Swapping residues in a minibinder against an aldo/keto reductase

The target is an aldo/keto reductase from Alphaproteobacteria.

Target sequence: MLKKPMSAIAVAPVAAVQSEYSLATRAPELGLVQECARQGTALVAFSPLGRAFLTDRPIEAERVPTLAWMKSNPRFLSPNYEANIAATDRFRALAAEMGEPAAALAIAWLLAQGSQILPIPGTRSVAHFRECVRGTELALSTEDLARIEEALPVGWAHGDRYSVGQYVGPERYC

Starting binder: MSRSEIRARIAEELSEEFFEKELRRQYRKQGGKSKTLKRPGALRRAYLEFMRSLLRFLEREEKR

Predicted complex (target, then binder):
């Protein structure tokens, strides 16, 4: 059983670490991805679909207030929610151009980031899980990866970062 | 299978059955003495095969 957050599963040197990791949450790239690779540790990526933002069917605005686990998430509050839908529309368009479900592209991208990365999608339907399994069958070229990065560059997600960055971060690095 | 049952089965199979059991199995297969996996790609291949097998199981259960 893997819990969030986890620092490590204590099995000799072959521990697994569970962390939120996706095109929508790339903080693990600041060290965790690299350390897992170096140590031979599996990085178990939870919420690999960015809580549905990285799918062809994002959670509708009208449904967010009815979901207790979702309504306080900064990414689902206005105006972040609308910005995140707009940003991920580019990703959905790219996936459609490639002839693949958006979820498949999101899973394939994660797997391309390193052999130590093992996504665990939590879906409610067999059809959605099939899209995730399709992603495990894709081989993304260097060009494909560059196009994904262009559509969803690191830092694209609108959430706590915009509020903090507006008063702290952007002033220092503008 | 209901939507909640599908979600629970996916979570159980991936988190409890695959990772806890498969990590220990691969560690035992390499003799249990190495501090790292001798064949790090084996876990990934097992994960990919497991994902495919789980999908087939779920598709059968959906059709009864």
């Amino acid at each position: 059983m893997l819990k969030k957050p986890m620092s490590a599963i204590a099995v000799a040197p072959v521990a697994a670490v569970q962390s939120e990791y996706s095109l929508a949450t790339r903080a693990p790239e600041l060290g965790l991805v690299q350390e897992c690779a170096r140590q031979g540790t599996a990085l178990v990526a939870f919420s690999p679909l960015g809580r549905a933002f990285l799918t062809d069917r994002p959670i509708e605005a009208e449904r967010v207030p009815t979901l207790a686990w979702m309504k306080s998430n900064p990414r689902f509050l206005s105006p972040n929610y609308e910005a995140n839908i707009a940003a991920t529309d580019r990703f959905r368009a790219l996936a459609a151009e490639m002839g693949e479900p958006a979820a498949a592209l999101a899973i394939a991208w994660l797997l391309a980031q390193g052999s130590q990365i093992l996504p665990i999608p939590g879906t409610r339907s067999v059809a959605h899980f099939r899209e995730c399994v399709r992603g495990t069958e894709l081989a993304l070229s260097t060009e494909d990866l560059a196009r994904i990065e262009e559509a969803l560059p690191v830092g694209w997600a609108h959430g706590d970062r915009y509020s903090v960055g507006q008063y702290v971060g952007p002033e220092r690095y503008c | 299978m209901s939507r909640s049952e599908i979600r629970a089965r996916i979570a159980e199979e991936l988190s409890e059955e695959f990772f806890e059991k498969e990590l220990r199995r691969q560690y035992r297969k390499q003799g249990g003495k190495s501090k790292t996996l001798k064949r790090p790609g084996a876990l990934r291949r097992a994960y990919l095969e497991f994902m495919r097998s789980l999908l087939r199981f779920l598709e059968r259960e959906e059709k009864r």

All structures and binding effects described here are predicted by computation; none has been measured.

1. The starting binder is the first reference. Its Phe19 rests on target Val44 and Ile120, and its Leu23 has no lasting contact. Its Arg44 lies against target Leu111 and Ser115 and hydrogen-bonds to the backbone of target Leu111, Gly114 and Ile117. What does F19W/L23W/R44Q do? Prediction: The mutant is neutral, so the reference stays. Neither tryptophan settles on the target, but Gln44 keeps the bonds to target Gly114 and Ile117, suggesting that an amide can partly replace arginine.

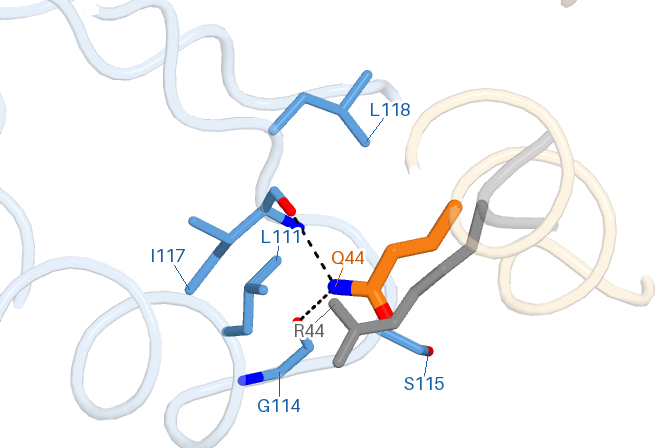
R44Q beside target Leu111, Gly114 and Ile117, with the old side chain gray, the new one orange and target residues blue. Only one of the repeated predictions is pictured each time, with dashes for its possible hydrogen bonds; only those that persist from model to model count as bonds in the text.

2. Binder Glu16 touches target Met1, binder Leu43 meets target Leu118, and binder Leu55 covers target Phe129, Arg130 and Val133. How does E16M/L43A/L55R compare? Prediction: It ranks about level and is not kept. Met16 reaches target Gln18, Val44 and Ile120, and Arg55 forms a salt bridge with target Glu137. These gains may offset the loose fit of the small Ala43.

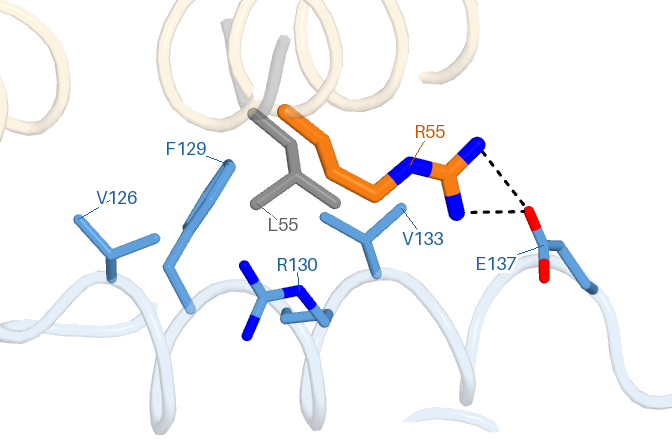
L55R with target Phe129, Val133 and Glu137.

3. Binder Glu20 has no regular partner, while binder Met51 sits against target Pro121, Phe129 and Val133. What follows from E20L/M51A? Prediction: Binding is expected to change little, and the reference stands. Ala51 retains only target Phe129, but Leu20 finds target Gln18 and binder Phe19 also reaches target Phe129, perhaps compensating.

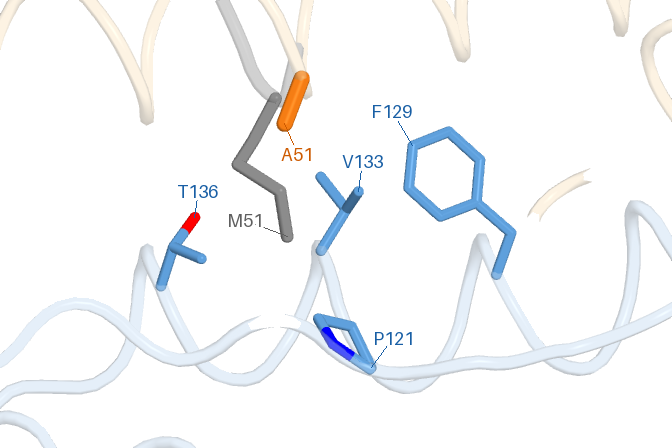
M51A with target Pro121, Phe129 and Val133.

4. Binder Arg7 leans on target Arg124, and binder Leu23 is unengaged. Does R7Q/L23M matter? Prediction: The pair is neutral and is set aside. The binder shifts, Gln7 leaves the target, and Met23 meets target Ala15 and Ala16. The arginine pairing, which brings like charges together, appears dispensable.

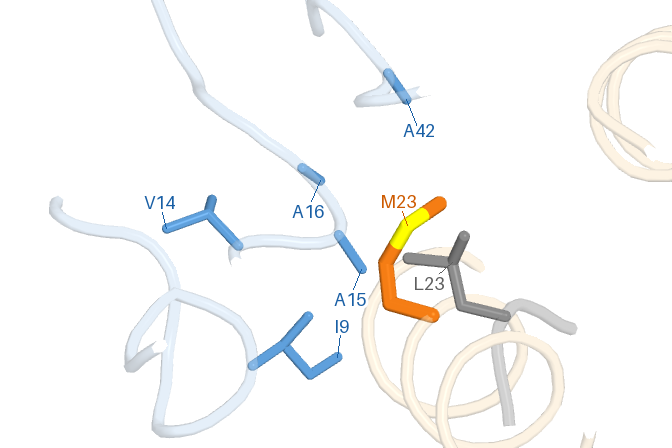
L23M near target Ala15 and Ala16.

5. Binder Arg7 still touches target Arg124, and Pro40, in the binder's second helix, makes no persistent contact. What about R7G/P40V? Prediction: This mutant comes out ahead and becomes the reference. Gly7 has no partner, while Val40 nestles against target Gly40, Thr41, Ala42 and Gln116. In the shifted pose, binder Leu14 forms a backbone hydrogen bond with target Thr123. Valine's new nonpolar packing is a plausible cause, though neither swap is tested alone.

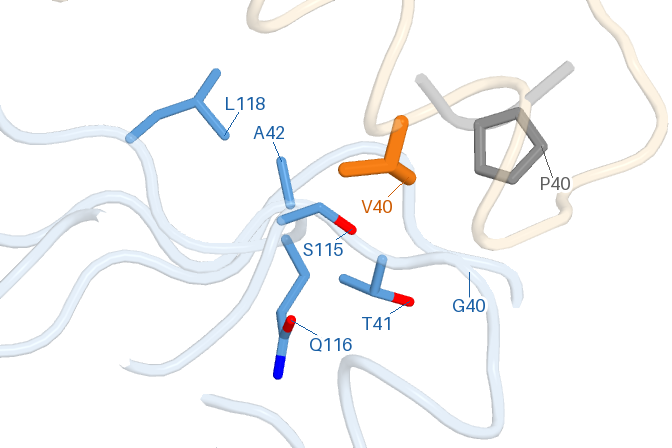
P40V with target Gly40, Thr41, Ala42 and Gln116.

6. Binder Arg9 and Ile10 lack stable contacts, and Thr36, in the binder's loop, grazes target Gly40. Where does R9A/I10F/T36P rank? Prediction: It ranks worse and is dropped. Ala9 and Phe10 remain unengaged, and Pro36 meets target Gln39. A stiffer loop may reposition the first helix, which loses its bond to target Thr123.

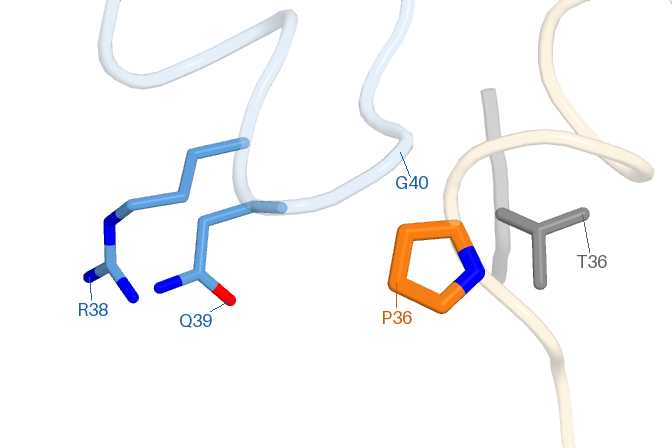
T36P beside target Gln39 and Gly40.

7. Binder Glu16 now touches target Phe46 and Ile120 and hydrogen-bonds to the target backbone at Ser47. Binder Leu37 contacts target Ala37 and Gln116, and binder Arg44 holds its backbone bonds. What is the effect of E16V/L37P/R44Q? Prediction: The swaps are predicted to weaken binding and are discarded. Val16 touches only target Gln18, and Pro37 disengages. Unlike in mutant 1, Gln44 makes no backbone bonds, so glutamine seems an unreliable substitute.

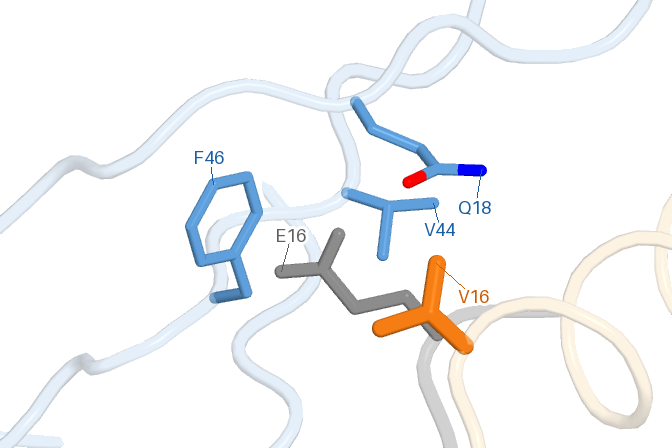
E16V with target Gln18, Val44 and Phe46, the old binder overlaid on the new pose.

8. Binder Leu14 bonds to target Thr123 and touches target Phe129, binder Glu16 bonds to target Ser47, and binder Glu59 forms a salt bridge with target Arg130. How does L14T/E16M/E59Q fare? Prediction: It is a poorer predicted binder, and the reference holds. Thr14 bonds to the backbone of target Pro121 instead, and Met16 spreads over target Gln18, Val44, Phe46 and Ile120. Uncharged Gln59 only brushes target Arg130, so the lost salt bridge may outweigh the added packing.

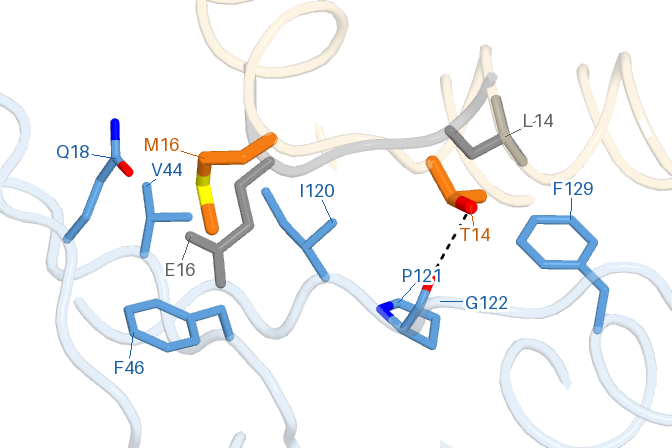
L14T/E16M with target Val44, Phe46, Pro121 and Phe129, the old binder overlaid on the new pose.

9. Binder Arg52 rests on target Val133 and hydrogen-bonds to both the side chain and backbone of target Thr136. Binder Leu54 touches target Phe129. What happens with R52V/L54A? Prediction: The mutant falls behind and is not adopted. Ala54 still meets target Phe129, but Val52 scarcely reaches target Val133. Valine has no side-chain hydrogen-bond donor, which probably costs the hold on target Thr136.

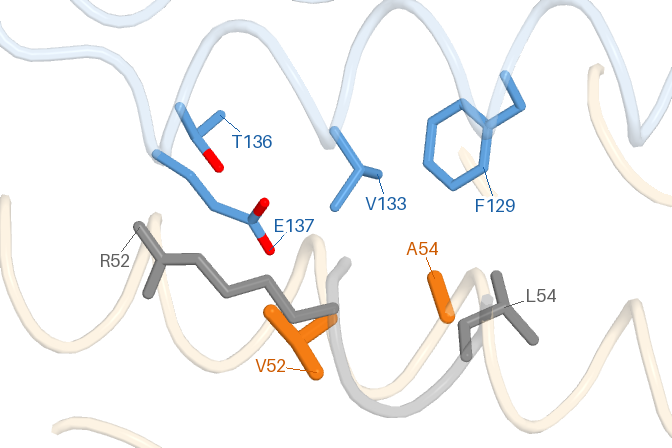
R52V/L54A with target Phe129, Val133 and Thr136.

10. Binder Leu37 lies on target Ala37 and Gln116, and binder Leu48 on target Leu111 and Thr136. What does L37V/L48Q bring? Prediction: It is deleterious, leaving the reference in place. Val37 loses contact, and Gln48 merely skims target Thr136. Valine may be too short, and a polar amide is likely a poor partner for target Leu111.

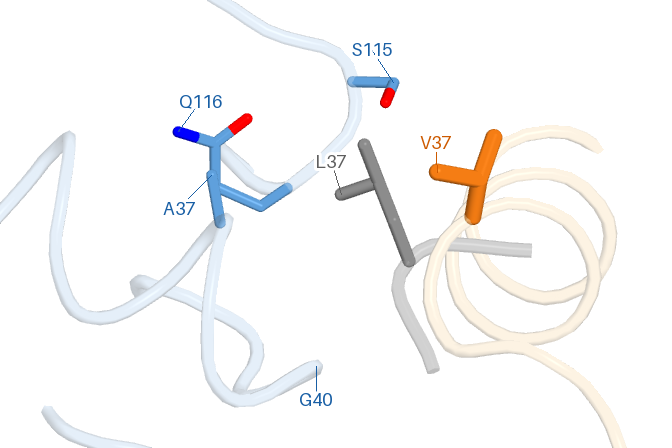
L37V near target Ala37 and Gln116.

11. Binder Leu23 now meets target Val44 and Leu118, while binder Lys35 lightly touches target Gln39 and Gly40. How does L23R/K35Q rank? Prediction: It ranks worse and is rejected. Arg23 moves to target Ala15, and Gln35 has no lasting partner. A charge probably suits the nonpolar patch at target Val44 and Leu118 less well than leucine.

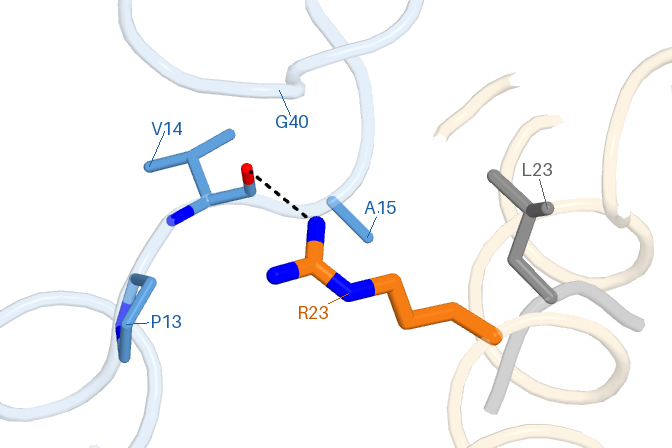
L23R near target Pro13, Val14 and Ala15, the old binder overlaid on the new pose.

12. Binder Gly7 is free, binder Val40 fits against target Gly40, Thr41, Ala42 and Gln116, and binder Leu43 touches target Leu118. What results from G7F/V40L/L43A? Prediction: The mutant comes out behind and is not kept. Phe7 only grazes target Thr123, as Ala43 does target Leu118, and Leu40 loses target Thr41 and Ala42. Since Ala43 is tolerated in mutant 2, the fit at binder position 40 is a suspect, though an unproven one.

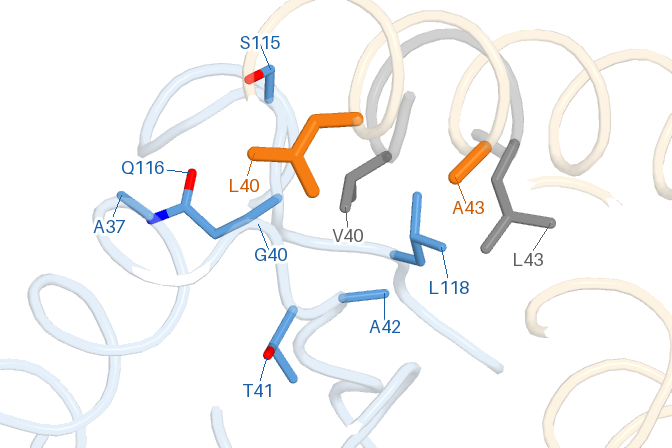
V40L/L43A with target Thr41, Ala42, Gln116 and Leu118.

13. Binder Glu20 now hydrogen-bonds to target Gln18, and binder Glu59 pairs with target Arg130. What does E20R/E59S do? Prediction: Binding is predicted to weaken, so the reference stays. Arg20 turns to target Val11, and Ser59 keeps a hydrogen bond to target Arg130 without the charge pairing. Together with mutant 8, this suggests that binder position 59 prefers an acid.

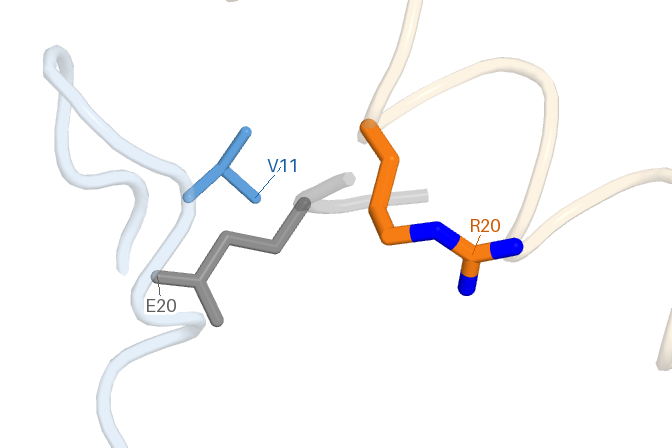
E20R with target Val11, the old binder overlaid on the new pose.

14. Binder Tyr47 hydrogen-bonds to the backbone of target Pro119, and binder Arg52 to target Thr136. How does Y47N/R52V compare? Prediction: It is a poorer predicted binder and is dropped. Asn47 touches target Leu118 and Val52 touches target Val133, but neither retains the hydrogen bonding. Both are shorter than the residues they replace, and either loss could contribute.

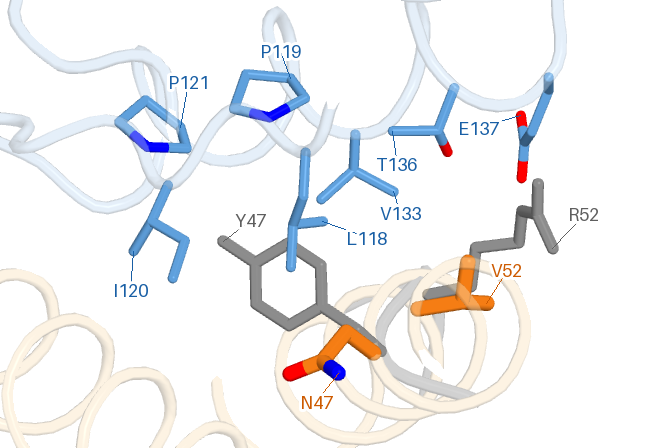
Y47N/R52V with target Leu118, Pro119, Val133 and Thr136.

15. Binder Leu37 contacts target Ala37 and Gln116, and binder Arg44 bonds to the backbone of target Leu111, Gly114 and Ile117. What is expected of L37N/R44W? Prediction: It is strongly deleterious and is discarded. Asn37 disengages, and Trp44 touches only target Ser115. A rigid ring probably cannot reach the backbone carbonyls as arginine's flexible, donor-rich side chain does. Other mutants that lose the Leu37 contact suffer less, which points toward the tryptophan.

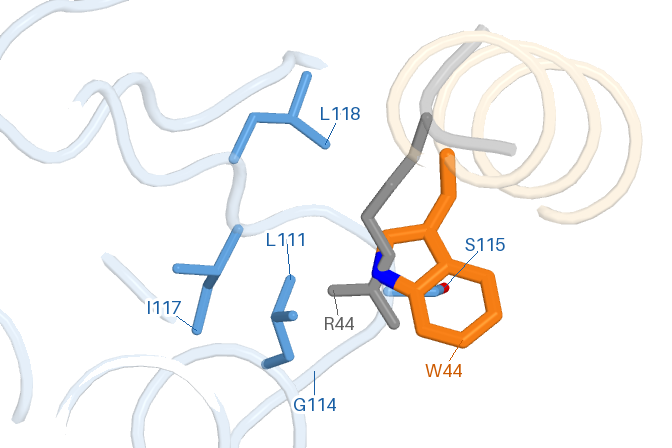
R44W with target Leu111, Gly114, Ser115 and Ile117.

16. Binder Phe19 now lies against target Ile120, Pro121 and Phe129. Binder Glu62 touches target Val126 and forms a salt bridge with target Arg130. Where does F19I/E62Y land? Prediction: It lands behind the reference, which is retained. Ile19 moves to target Val44 and Leu118, while Tyr62 keeps target Val126 but gives up the salt bridge. The missing charge may be responsible, although the pose also changes.

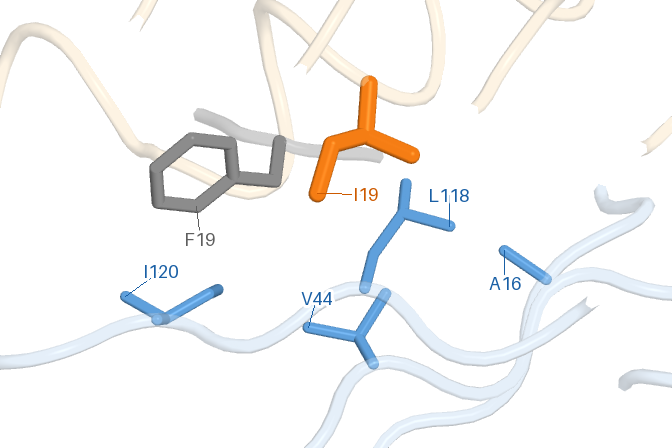
F19I with target Val44, Leu118 and Ile120, the old binder overlaid on the new pose.

17. Binder Glu16 engages target Phe46, Ser47 and Ile120, and binder Met51 meets target Pro121, Phe129 and Val133. Does E16I/M51L change the ranking? Prediction: The effect is about neutral, and the reference stands. Ile16 keeps only target Ile120, and Leu51 only target Phe129. New hydrogen bonds from binder Ser4 to the backbone of target Val126 may make up the difference.

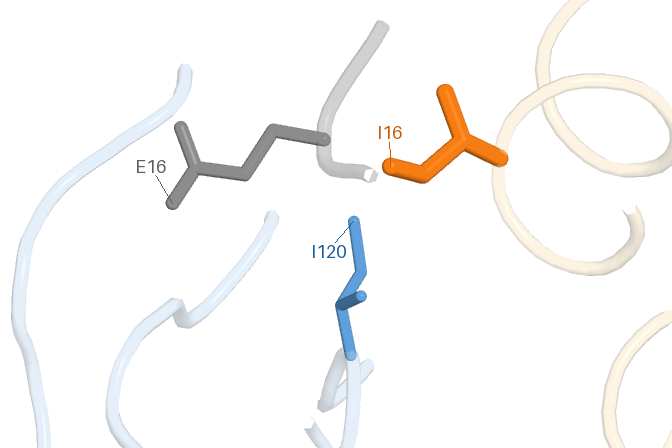
E16I with target Ile120, the old binder overlaid on the new pose.

18. Binder Arg9 and Ile10 have no settled partners, and binder Phe19 contacts target Ile120, Pro121 and Phe129. What does R9A/I10F/F19I do? Prediction: The combination is beneficial and becomes the reference. Ile19 sits on target Val44 and Leu118, Ala9 skims target Thr123 and Arg124, and Phe10 stays free. The first helix resettles, bringing binder Ala8 onto target Ser125 and Val126 and binder Ala11 onto target Phe129. These swaps also appear in mutants 6 and 16, which rank worse, so the gain may depend on combining them or on omitting T36P and E62Y.

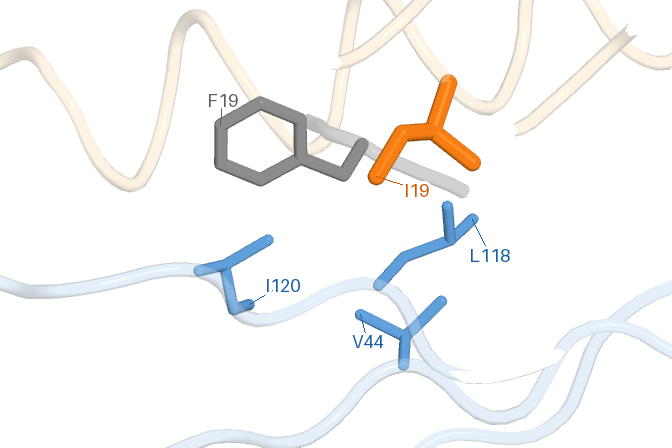
F19I beside target Val44, Leu118 and Ile120, the old binder overlaid on the new pose.

19. Binder Lys35 brushes target Pro13 and Val14. Binder Tyr47 covers target Leu118 and Pro119 and bonds to the latter's backbone. How does K35L/Y47N fare? Prediction: It ranks worse and is not kept. Leu35 meets target Ala15, and Asn47 preserves the hydrogen bond but loses the packing on target Pro119, hinting that the ring itself matters. The contacts of binder Ala8 and Ala11 also disappear.

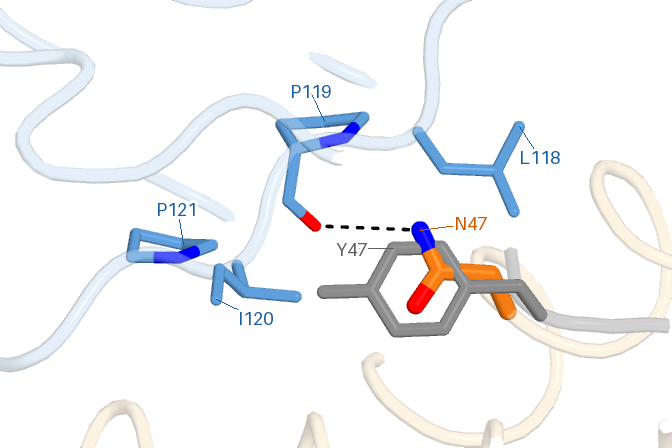
Y47N with target Leu118 and Pro119.

The best design is mutant 18, which carries R7G/R9A/I10F/F19I/P40V. It is a far better predicted binder than the start, with a confidently modelled interface.

Final binder: MSRSEIGAAFAEELSEEFIEKELRRQYRKQGGKSKTLKRVGALRRAYLEFMRSLLRFLEREEKR

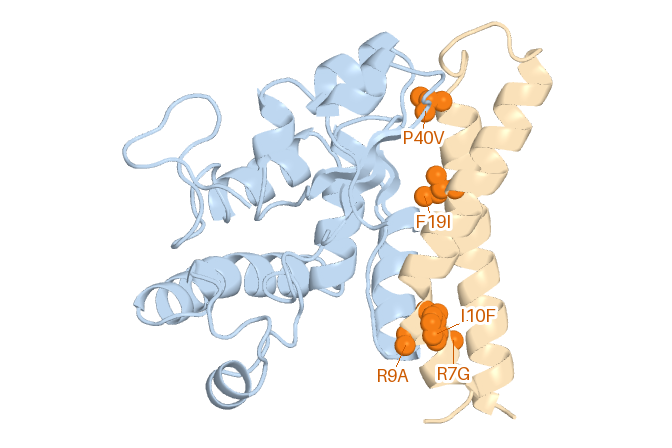
The final complex, with the target pale blue, the binder pale orange and side chains that differ from the start as orange spheres.

What does this target want? Every mutant combines swaps, so preferences at single positions are inferences. The predictions favor a second helix with Arg44 bonding to the target backbone at Leu111, Gly114 and Ile117, Tyr47 on target Pro119, and Arg52 bonding to target Thr136. They also favor acids at binder positions 59 and 62, facing target Arg130. Nonpolar packing comes from a compact Val40 near target Ala42 and Gln116, Leu48 on target Leu111, and binder positions 51, 54, 55 and 58 around target Phe129, where 51 and 55 tolerate some change. On the first helix, the favored arrangement sets small Ala8 and Ala11 against target Val126 and Phe129, and Ile19 against target Val44 and Leu118.

The predictions argue most strongly against a bulky ring at binder position 44. They also disfavor shortening Tyr47 or Arg52, neutralizing Glu59 or Glu62, replacing Leu37, placing a charge at 23, and making 48 polar.